Researcher: This site sets an awkward chemical problem. Strands carry greasy isoleucines, but lysines, arginines and a few acids crowd around them. A binder has to cover the grease and still answer the charges. The target is a DUF5655 domain-containing protein from Cytophagales, and the binder is a 68-residue minibinder.
Target sequence: MTTVLDGFLNIIKEYTIIQDREDHKIRENKIKIIFSDSTILEATEIEIFSLKKRKYSYQWMDSNFQLLIRWDNALHHKHISSFPHHKHISDEKNIFDSHDISLKEVLEAISAKIKSQSAPPYST
Starting binder sequence: MTESDRNTGQAFASWVRMEREAQGLSDAEFQEALSAYASEVEDEEFDAITAAIREALGEPDMPLRRIR

Predicted starting complex, target first:
């Protein structure tokens, strides 16, 4: 999990490893990342190897812990075309299609949003 | 109970917590996954893992079914 962060150190202020558990049956990783704009990502990945499936939740929040975007594959929204993969934007009830997203892709999306906030008004 | 059994129970408990945070108390897919896992392990291991799940969640009466 932390190896992917090396490509994003320019936007990461600090990170804390909350859980790093692995044995021959399972892998569980949880990390908290604080970005240069003071927004926060809580990233959780769980694998139970015999099930051959990864469960994930990537929750991006502002400095007051208000939801910006959460990407997860919890099995609650069976009516969307990307089920079980979905994201919530600004509100738990605003649910949109997603894909089997990786932490790297999440960090790329966050990086793009942070950089767009600092772009000049006429930038291309 | 082995350390591996405890780790496996904690991973399942984290899965339950993740599902509950997303949808409240819906856990149907967790129950199906646990049943699939149960078909791959012996009864003693399954009992140890379910005990670990209940302990990690603080729910001593949580229904955890073995369907095989």
């Amino acid at each position: 999990m932390t190896t992917v962060l090396d490509g994003f150190l320019n936007i990461i202020k600090e990170y804390t490893i909350i859980q790093d558990r692995e044995d021959h049956k399972i892998r569980e990783n949880k990390i908290k990342i604080i970005f240069s704009d003071s927004t926060i990502l809580e990233a959780t990945e769980i694998e139970i190897f015999s099930l051959k499936k990864r469960k994930y939740s990537y929750q991006w929040m502002d400095s007051n812990f208000q939801l910006l975007i959460r990407w997860d594959n919890a099995l609650h929204h069976k009516h969307i075309s990307s089920f079980p993969h979905h994201k919530h934007i600004s509100d738990e009830k605003n649910i949109f299609d997603s894909h089997d997203i990786s932490l790297k892709e999440v960090l790329e999306a966050i990086s793009a949003k942070i950089k767009s906030q600092s772009a000049p008004p006429y930038s291309t | 109970m082995t350390e591996s059994d405890r780790n496996t129970g904690q991973a399942f408990a984290s899965w339950v917590r993740m599902e509950r945070e997303a949808q409240g108390l819906s856990d149907a897919e967790f129950q199906e996954a646990l049943s699939a896992y149960a078909s791959e392990v012996e009864d003693e291991e399954f009992d140890a893992i379910t005990a670990a799940i209940r302990e990690a969640l603080g729910e001593p009466d949580m229904p955890l079914r073995r369907i095989r």

Modeller: Everything I can say comes from modelling: the structures and the binding outcomes are both computed, and neither is measured. In the starting model, the binder's first helix lies along the target's strands. Its Phe12, Trp15 and Met18 cover apolar surface, while Ser4 and Asn7 hydrogen-bond to the target's Asp23. Asp5 and Glu45 both pair with the target's Lys25.

Researcher: Start with glutamate 19 to alanine plus valine 41 to phenylalanine. Glu19, on helix 1, forms a salt bridge with the target's Lys55 and a hydrogen bond to its His76. Val41, in a loop, has no steady contact. Does the pair make this binder stickier to the target?

Modeller: Yes, stickier by prediction, so both substitutions enter the parent. Phe41 now rests on the target's Ile48, while Ala19 only grazes Leu75. The binder also shifts in its pose. A large aromatic side chain against isoleucine probably helps, but the pair can't be separated.

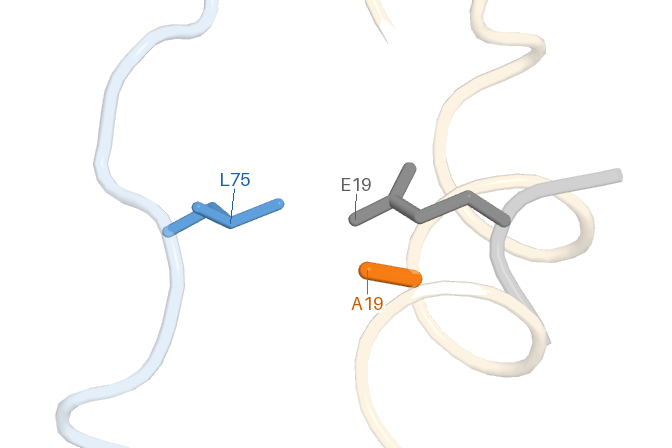
Glutamate 19 to alanine near the target's Leu75, with the old side chain gray, the new one orange and the target's residues blue. In every panel, a dashed line is a polar contact in that particular model; the discussion ignores those that don't recur across predictions.

Researcher: Next, alanine 11 to serine with tryptophan 15 to phenylalanine, both on helix 1. Ala11 touches the target's Ile46; Trp15 covers Ile46, Lys55, Tyr56 and Ala74. I'm tempted to drop this design from the panel. Would that mean missing a better binder?

Modeller: No, drop it; predicted binding declines sharply, and the parent stays. The model gives no reliable placement, so there are no new contacts to read. One plausible reason is that phenylalanine is smaller than tryptophan and serine is more polar than alanine, both drawbacks over apolar surface.

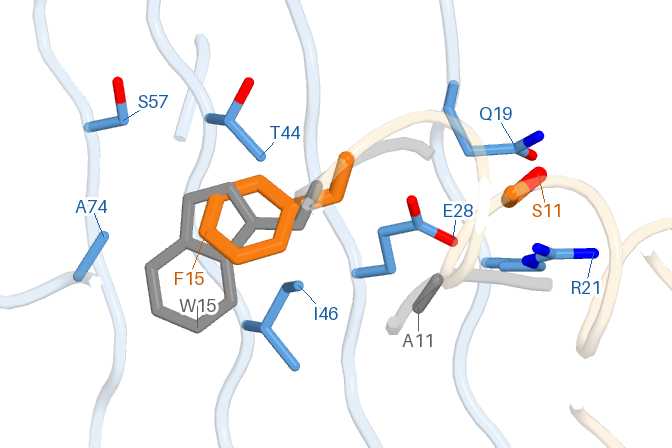
Alanine 11 to serine and tryptophan 15 to phenylalanine, shown with target residues including Glu28, Thr44, Ile46 and Ala74.

Researcher: Now asparagine 7 to proline and glutamate 45 to leucine. Asn7, on helix 1, hydrogen-bonds to the target's Arg21 and Asp23 and lies against Arg21. Glu45, on helix 3, has its salt bridge with Lys25. Will the target be bound less tightly after these changes?

Modeller: Yes, far less tightly, according to the prediction, and the parent is unchanged. Again the pose is too uncertain to interpret. Proline tends to disrupt helices and leucine can't pair with a lysine, so either substitution could be to blame.

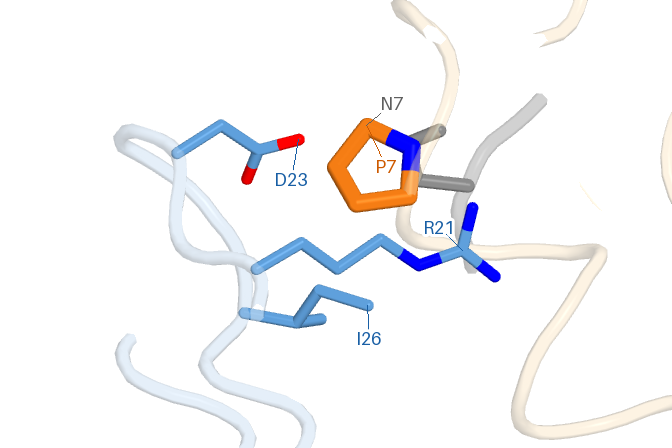
Asparagine 7 to proline beside the target's Arg21, Asp23 and Ile26.

Researcher: What about glutamine 10 to arginine together with alanine 19 back to glutamate? Gln10 hydrogen-bonds to the target's Arg21, and Ala19 only brushes Leu75. Is binding to the target preserved in this variant?

Modeller: Preserved and improved, the model says, so both are carried forward. Glu19 now touches the target's Ala74 and hydrogen-bonds to His76. Arg10 sits near Arg21, a like charge that doesn't explain a gain. The polar contact at 19 may help, but the two substitutions came together.

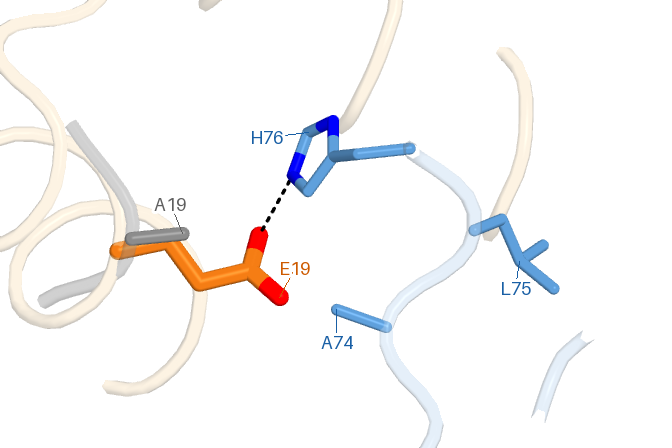
Alanine 19 to glutamate, with the target's Ala74, Leu75 and His76.

Researcher: Take tyrosine 37 to leucine, alone, on helix 2. The tyrosine touches the target's Lys55 and Leu75 and hydrogen-bonds to the backbone of Leu75. What consequence does this have for the binding of the binder to the target?

Modeller: Binding becomes stronger in the prediction, and Leu37 joins the parent. It settles against the target's Ile48 as the pose shifts, and the binder's Asn7 and Ala11 now reach Ile26. Aliphatic contact seems to be worth more here than the tyrosine's hydrogen bond.

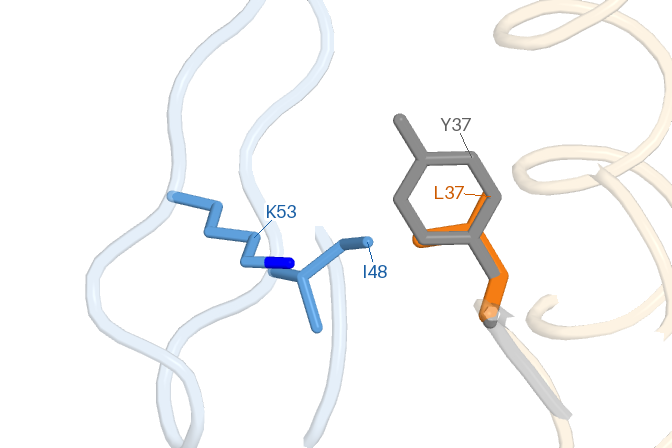
Tyrosine 37 to leucine, near the target's Ile48 and Lys53.

Researcher: Back on helix 1, consider asparagine 7 to histidine with threonine 8 to lysine. Asn7 hydrogen-bonds to the target's Arg21 and Asp23 and lies against Arg21 and Ile26. Thr8 makes only slight contact with Lys25 and Ile26. If this variant were made, would it lose grip on the target?

Modeller: Yes, its grip is expected to loosen badly, so the parent stands. No dependable pose emerges. Lysine 8 would bring positive charge towards the target's Lys25, which may hurt, and the histidine replaces a well-used asparagine. Their shares can't be told apart.

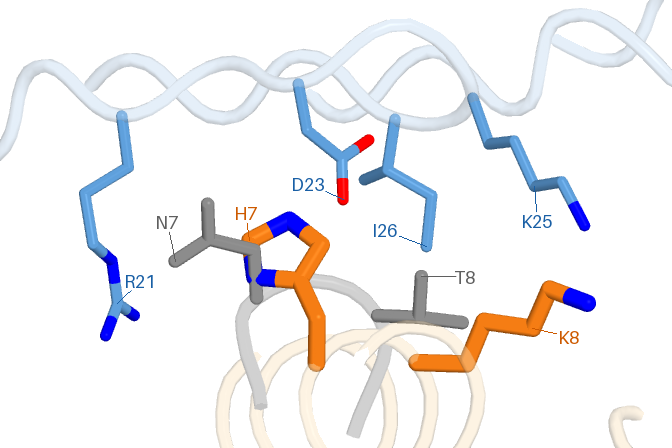
Asparagine 7 to histidine and threonine 8 to lysine, beside the target's Arg21, Asp23, Lys25 and Ile26.

Researcher: Next, serine 14 to arginine and glutamate 44 to aspartate. Ser14, on helix 1, hydrogen-bonds to the target's Glu28. Glu44, on helix 3, has no steady contact. Does the pair make the binder stickier?

Modeller: Yes, stickier in the model, and both substitutions are kept. Arg14 forms a salt bridge with the target's Glu28 and lies along Gln19, though it also comes near Arg21. Asp44 still touches nothing steadily. The new salt bridge is the likelier source of the gain, but that isn't isolated.

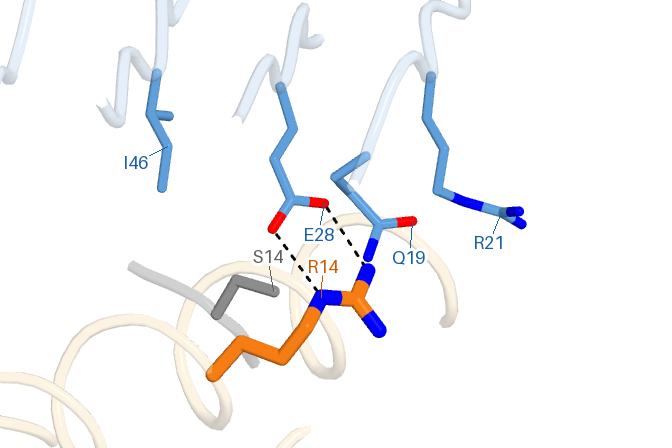
Serine 14 to arginine among the target's Gln19, Arg21, Glu28 and Ile46.

Researcher: Alanine 11 to valine plus leucine 37 to isoleucine, then. Ala11 rests on the target's Glu28, and Leu37 on Lys55. I'm tempted to drop this one too. Would that mean missing a better binder?

Modeller: No, it is predicted to bind about the same, and the parent is retained. Val11 spreads over the target's Ile26, Glu28 and Ile46, while Ile37 keeps its contact with Lys55. Both positions stay hydrophobic, which may be why so little changes.

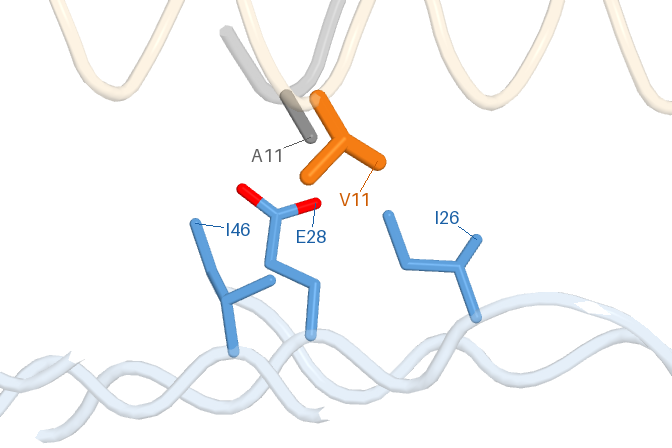
Alanine 11 to valine, facing the target's Ile26, Glu28 and Ile46.

Researcher: Near the start of helix 1, serine 4 to lysine, paired with alanine 36 to leucine on helix 2. Ser4 hydrogen-bonds to the target's Asp23; Ala36 makes no steady contact. Will the target be bound less tightly?

Modeller: Yes, much less tightly, by prediction, and the parent holds. The modelled pose is unreliable, so nothing shows where Lys4 goes. It could have paired with Asp23, but the target's Lys25 is close by and may repel it. Leu36 could equally be at fault.

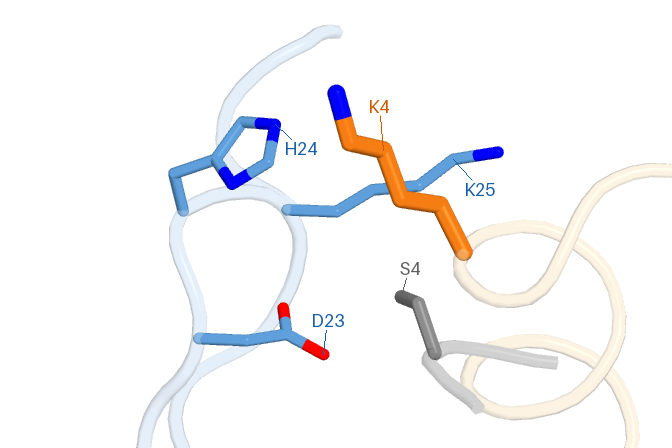
Serine 4 to lysine, with the target's Asp23, His24 and Lys25.

Researcher: Serine 4 to tyrosine, then, with alanine 36 to serine. The old contacts are the same: Ser4 to the target's Asp23, and nothing steady from Ala36. Is binding preserved?

Modeller: No, it's reduced in the prediction, so neither is adopted. Tyr4 lies over the target's Asp23, His24 and Lys25 but loses the hydrogen bond to Asp23. Ser36 makes only slight contact with Leu75. Broader contact doesn't seem to repay the lost polar one, though Ser36 may contribute.

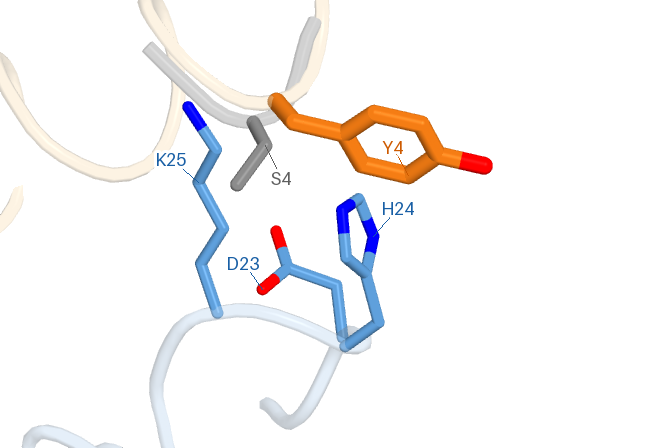
Serine 4 to tyrosine over the target's Asp23, His24 and Lys25.

Researcher: Glutamine 23 to valine is a single substitution at the far end of helix 1. The glutamine makes only light contact with the target's Arg70, His77 and Glu92. What consequence does it have for binding?

Modeller: Binding becomes weaker, the model predicts, and Gln23 stays. Val23 has no steady contact, and the pose moves. The surroundings are polar and charged, so a short greasy side chain probably has little to offer them.

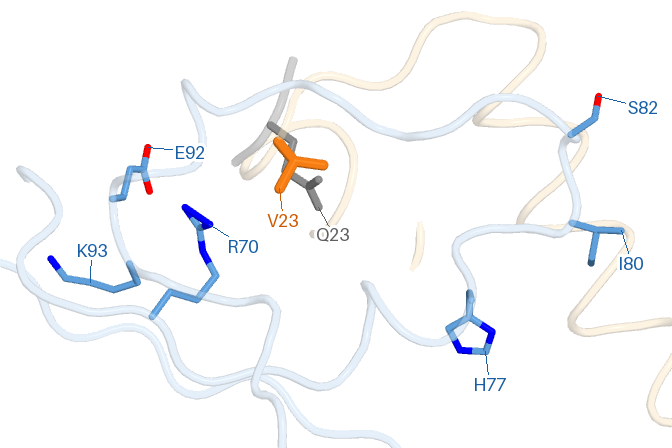
Glutamine 23 to valine, near target residues including Arg70, His77 and Glu92.

Researcher: Serine 4 to aspartate, this time alone. The serine still hydrogen-bonds to the target's Asp23. If the variant were made, would it lose grip?

Modeller: Yes, its grip is predicted to loosen, and Ser4 remains in the parent. Asp4 hydrogen-bonds to the target's His24 and touches Lys25, but it also sits against Asp23. Two negative charges side by side are the likely cost.

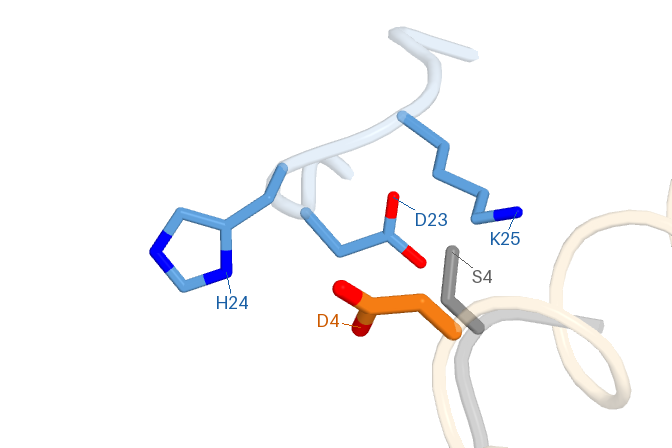
Serine 4 to aspartate beside the target's Asp23, His24 and Lys25.

Researcher: Now glutamine 23 to methionine and glutamate 40 to arginine. Gln23 has its light contacts with the target's Arg70, His77 and Glu92. Glu40, on helix 2, forms a salt bridge with Lys53 and lies against Leu51. Does this make the binder stickier?

Modeller: No, far less sticky in the prediction, so the parent is untouched. Met23 reaches the target's Leu75 and His76, but Arg40 now puts positive charge near Lys53. Trading a salt bridge for repulsion is a likely cause, though Met23 can't be cleared.

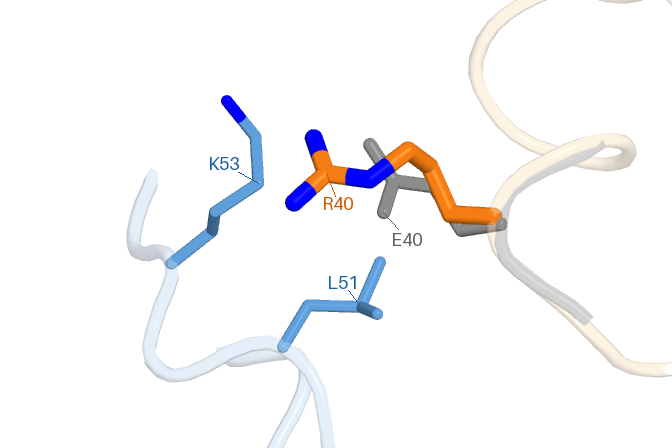
Glutamate 40 to arginine, with the target's Leu51 and Lys53.

Researcher: Leucine 37 to lysine, on its own. The leucine rests on the target's Lys55. Would dropping this design mean missing a better binder?

Modeller: No, drop it; binding is predicted to decline steeply, and Leu37 stays. Lys37 barely meets the target's Leu51, and the binder's Trp15 loses its contacts with Thr44, Tyr56 and Ser57. A charged side chain likely fits poorly where an aliphatic one had rested beside a lysine.

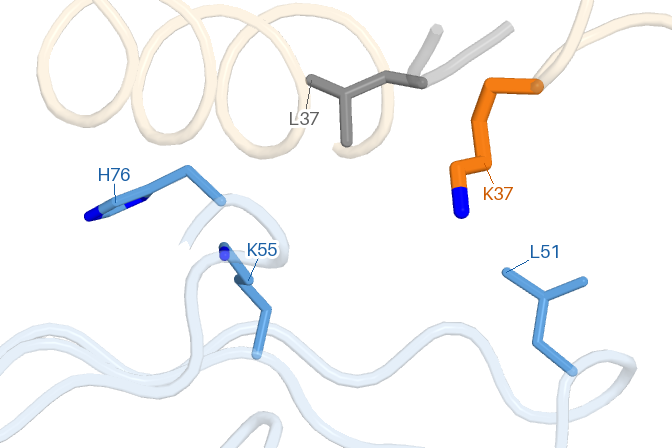
Leucine 37 to lysine, near the target's Leu51, Lys55 and His76.

Researcher: Arginine 14 to tyrosine, also alone. The arginine holds its salt bridge with the target's Glu28, lies along Gln19 and sits near Arg21. Will the target be bound less tightly?

Modeller: Yes, far less tightly, by the model's estimate, so Arg14 is retained. Tyr14 turns to the target's Lys30, with both packing and a hydrogen bond. That doesn't appear to make up for the lost salt bridge, since tyrosine has no positive charge to offer Glu28.

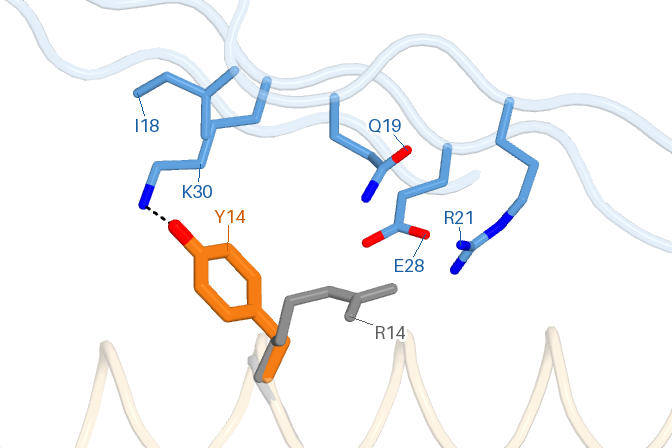
Arginine 14 to tyrosine, with target residues including Gln19, Glu28 and Lys30.

Researcher: Glutamate 19 to arginine comes next. In the current parent, Glu19 has no steady target contact. Is binding preserved in this variant?

Modeller: Yes, essentially preserved, as predicted, which gives no reason to replace the parent. Arg19 hydrogen-bonds to the target's His76. Reversing the charge changes little, perhaps because the glutamate was not firmly engaged.

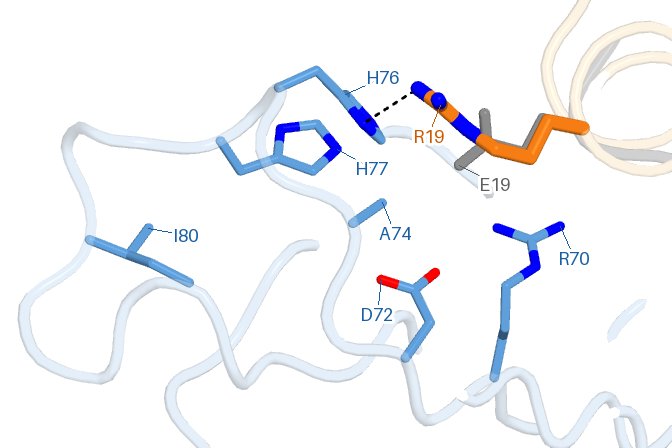
Glutamate 19 to arginine, near target residues including Arg70, Asp72, Ala74 and His76.

Researcher: Arginine 14 to glutamine with glutamate 45 to aspartate? Arg14 has its salt bridge with the target's Glu28, and Glu45 has one with Lys25. What does this do to binding?

Modeller: Binding becomes weaker in the prediction, and the parent keeps both residues. Gln14 moves onto the target's Ile46, and Asp45 finds no steady contact. Both salt bridges vanish: glutamine is uncharged, and aspartate is shorter than glutamate. Either loss could matter.

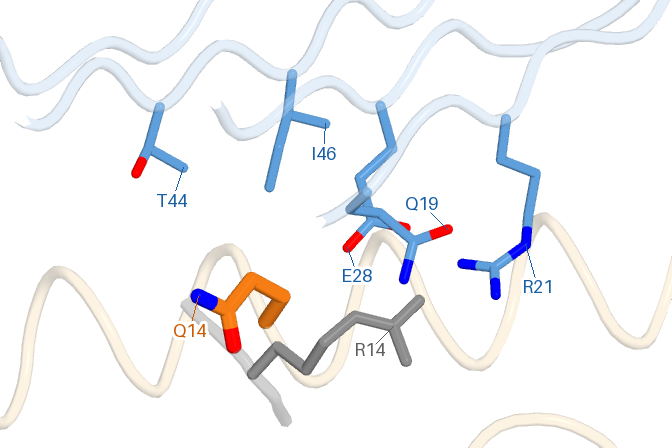
Arginine 14 to glutamine, among the target's Gln19, Arg21, Glu28, Thr44 and Ile46.

Researcher: And leucine 37 to phenylalanine, a single substitution? The leucine touches the target's Lys55. Would the variant lose grip?

Modeller: Yes, its grip is expected to loosen, so leucine stays. Phe37 still rests on Lys55, so the contacts don't explain the drop. The flat, bulkier ring may simply fit less well.

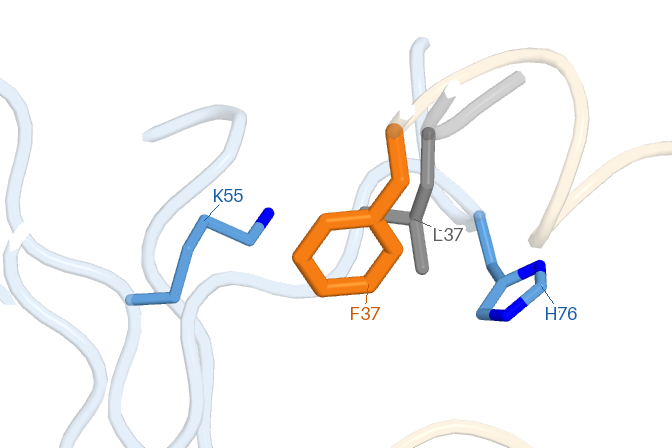
Leucine 37 to phenylalanine, with the target's Lys55 and His76.

Researcher: Which design stands as the overall best?

Modeller: The parent that gained Arg14 and Asp44. It also carries Arg10, Leu37 and Phe41, with Glu19 as in the start, and its predicted binding is far better than the starting design's.
Best binder sequence: MTESDRNTGRAFARWVRMEREAQGLSDAEFQEALSALASEFEDDEFDAITAAIREALGEPDMPLRRIR

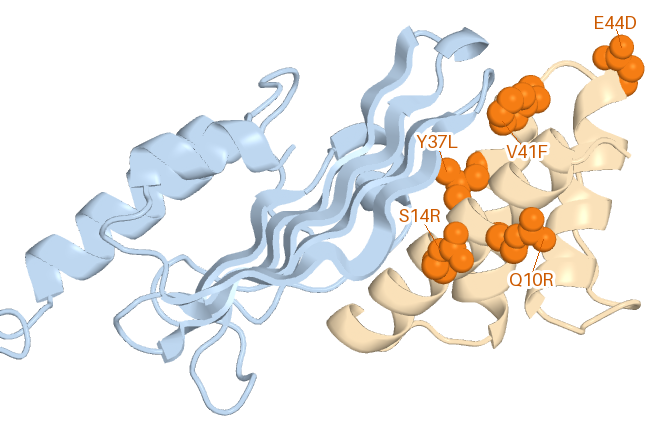
The whole final complex, target pale blue and binder pale orange, with the side chains that differ from the start as orange spheres.

Researcher: So what does this target want from a binder?

Modeller: The predictions favor a first helix that covers the isoleucine strands while meeting the charges at their edges. Trp15 spans the target's Thr44, Ile46, Lys55 and Tyr56, and a large aromatic looks right there, though phenylalanine was tried only alongside Ser11. Position 11 seems to accept a small hydrophobic residue, either alanine or valine.

Position 4 favors a small polar side chain facing the target's Asp23; aspartate alone weakens binding, and lysine and tyrosine do worse in pairs. Asn7 looks worth keeping, though proline and histidine each came with a partner. Position 14 favors arginine, whose positive charge meets Glu28.

Position 37 wants an aliphatic side chain: leucine improves on tyrosine, isoleucine seems tolerated, and phenylalanine and especially lysine are disfavored. Phe41 probably adds useful cover over Ile48. Glutamates at 40 and 45 suit the target's Lys53 and Lys25, though their replacements were never tested alone. Gln23 is better than valine, while position 19 is forgiving.

Above all, avoid setting like charges against each other, and don't trade a well-placed salt bridge or hydrogen bond for extra surface contact alone. Arg10, close to the target's Arg21 in a design that improved, is a reminder that the charge rule has exceptions. Whether any of these designs really binds is still unknown.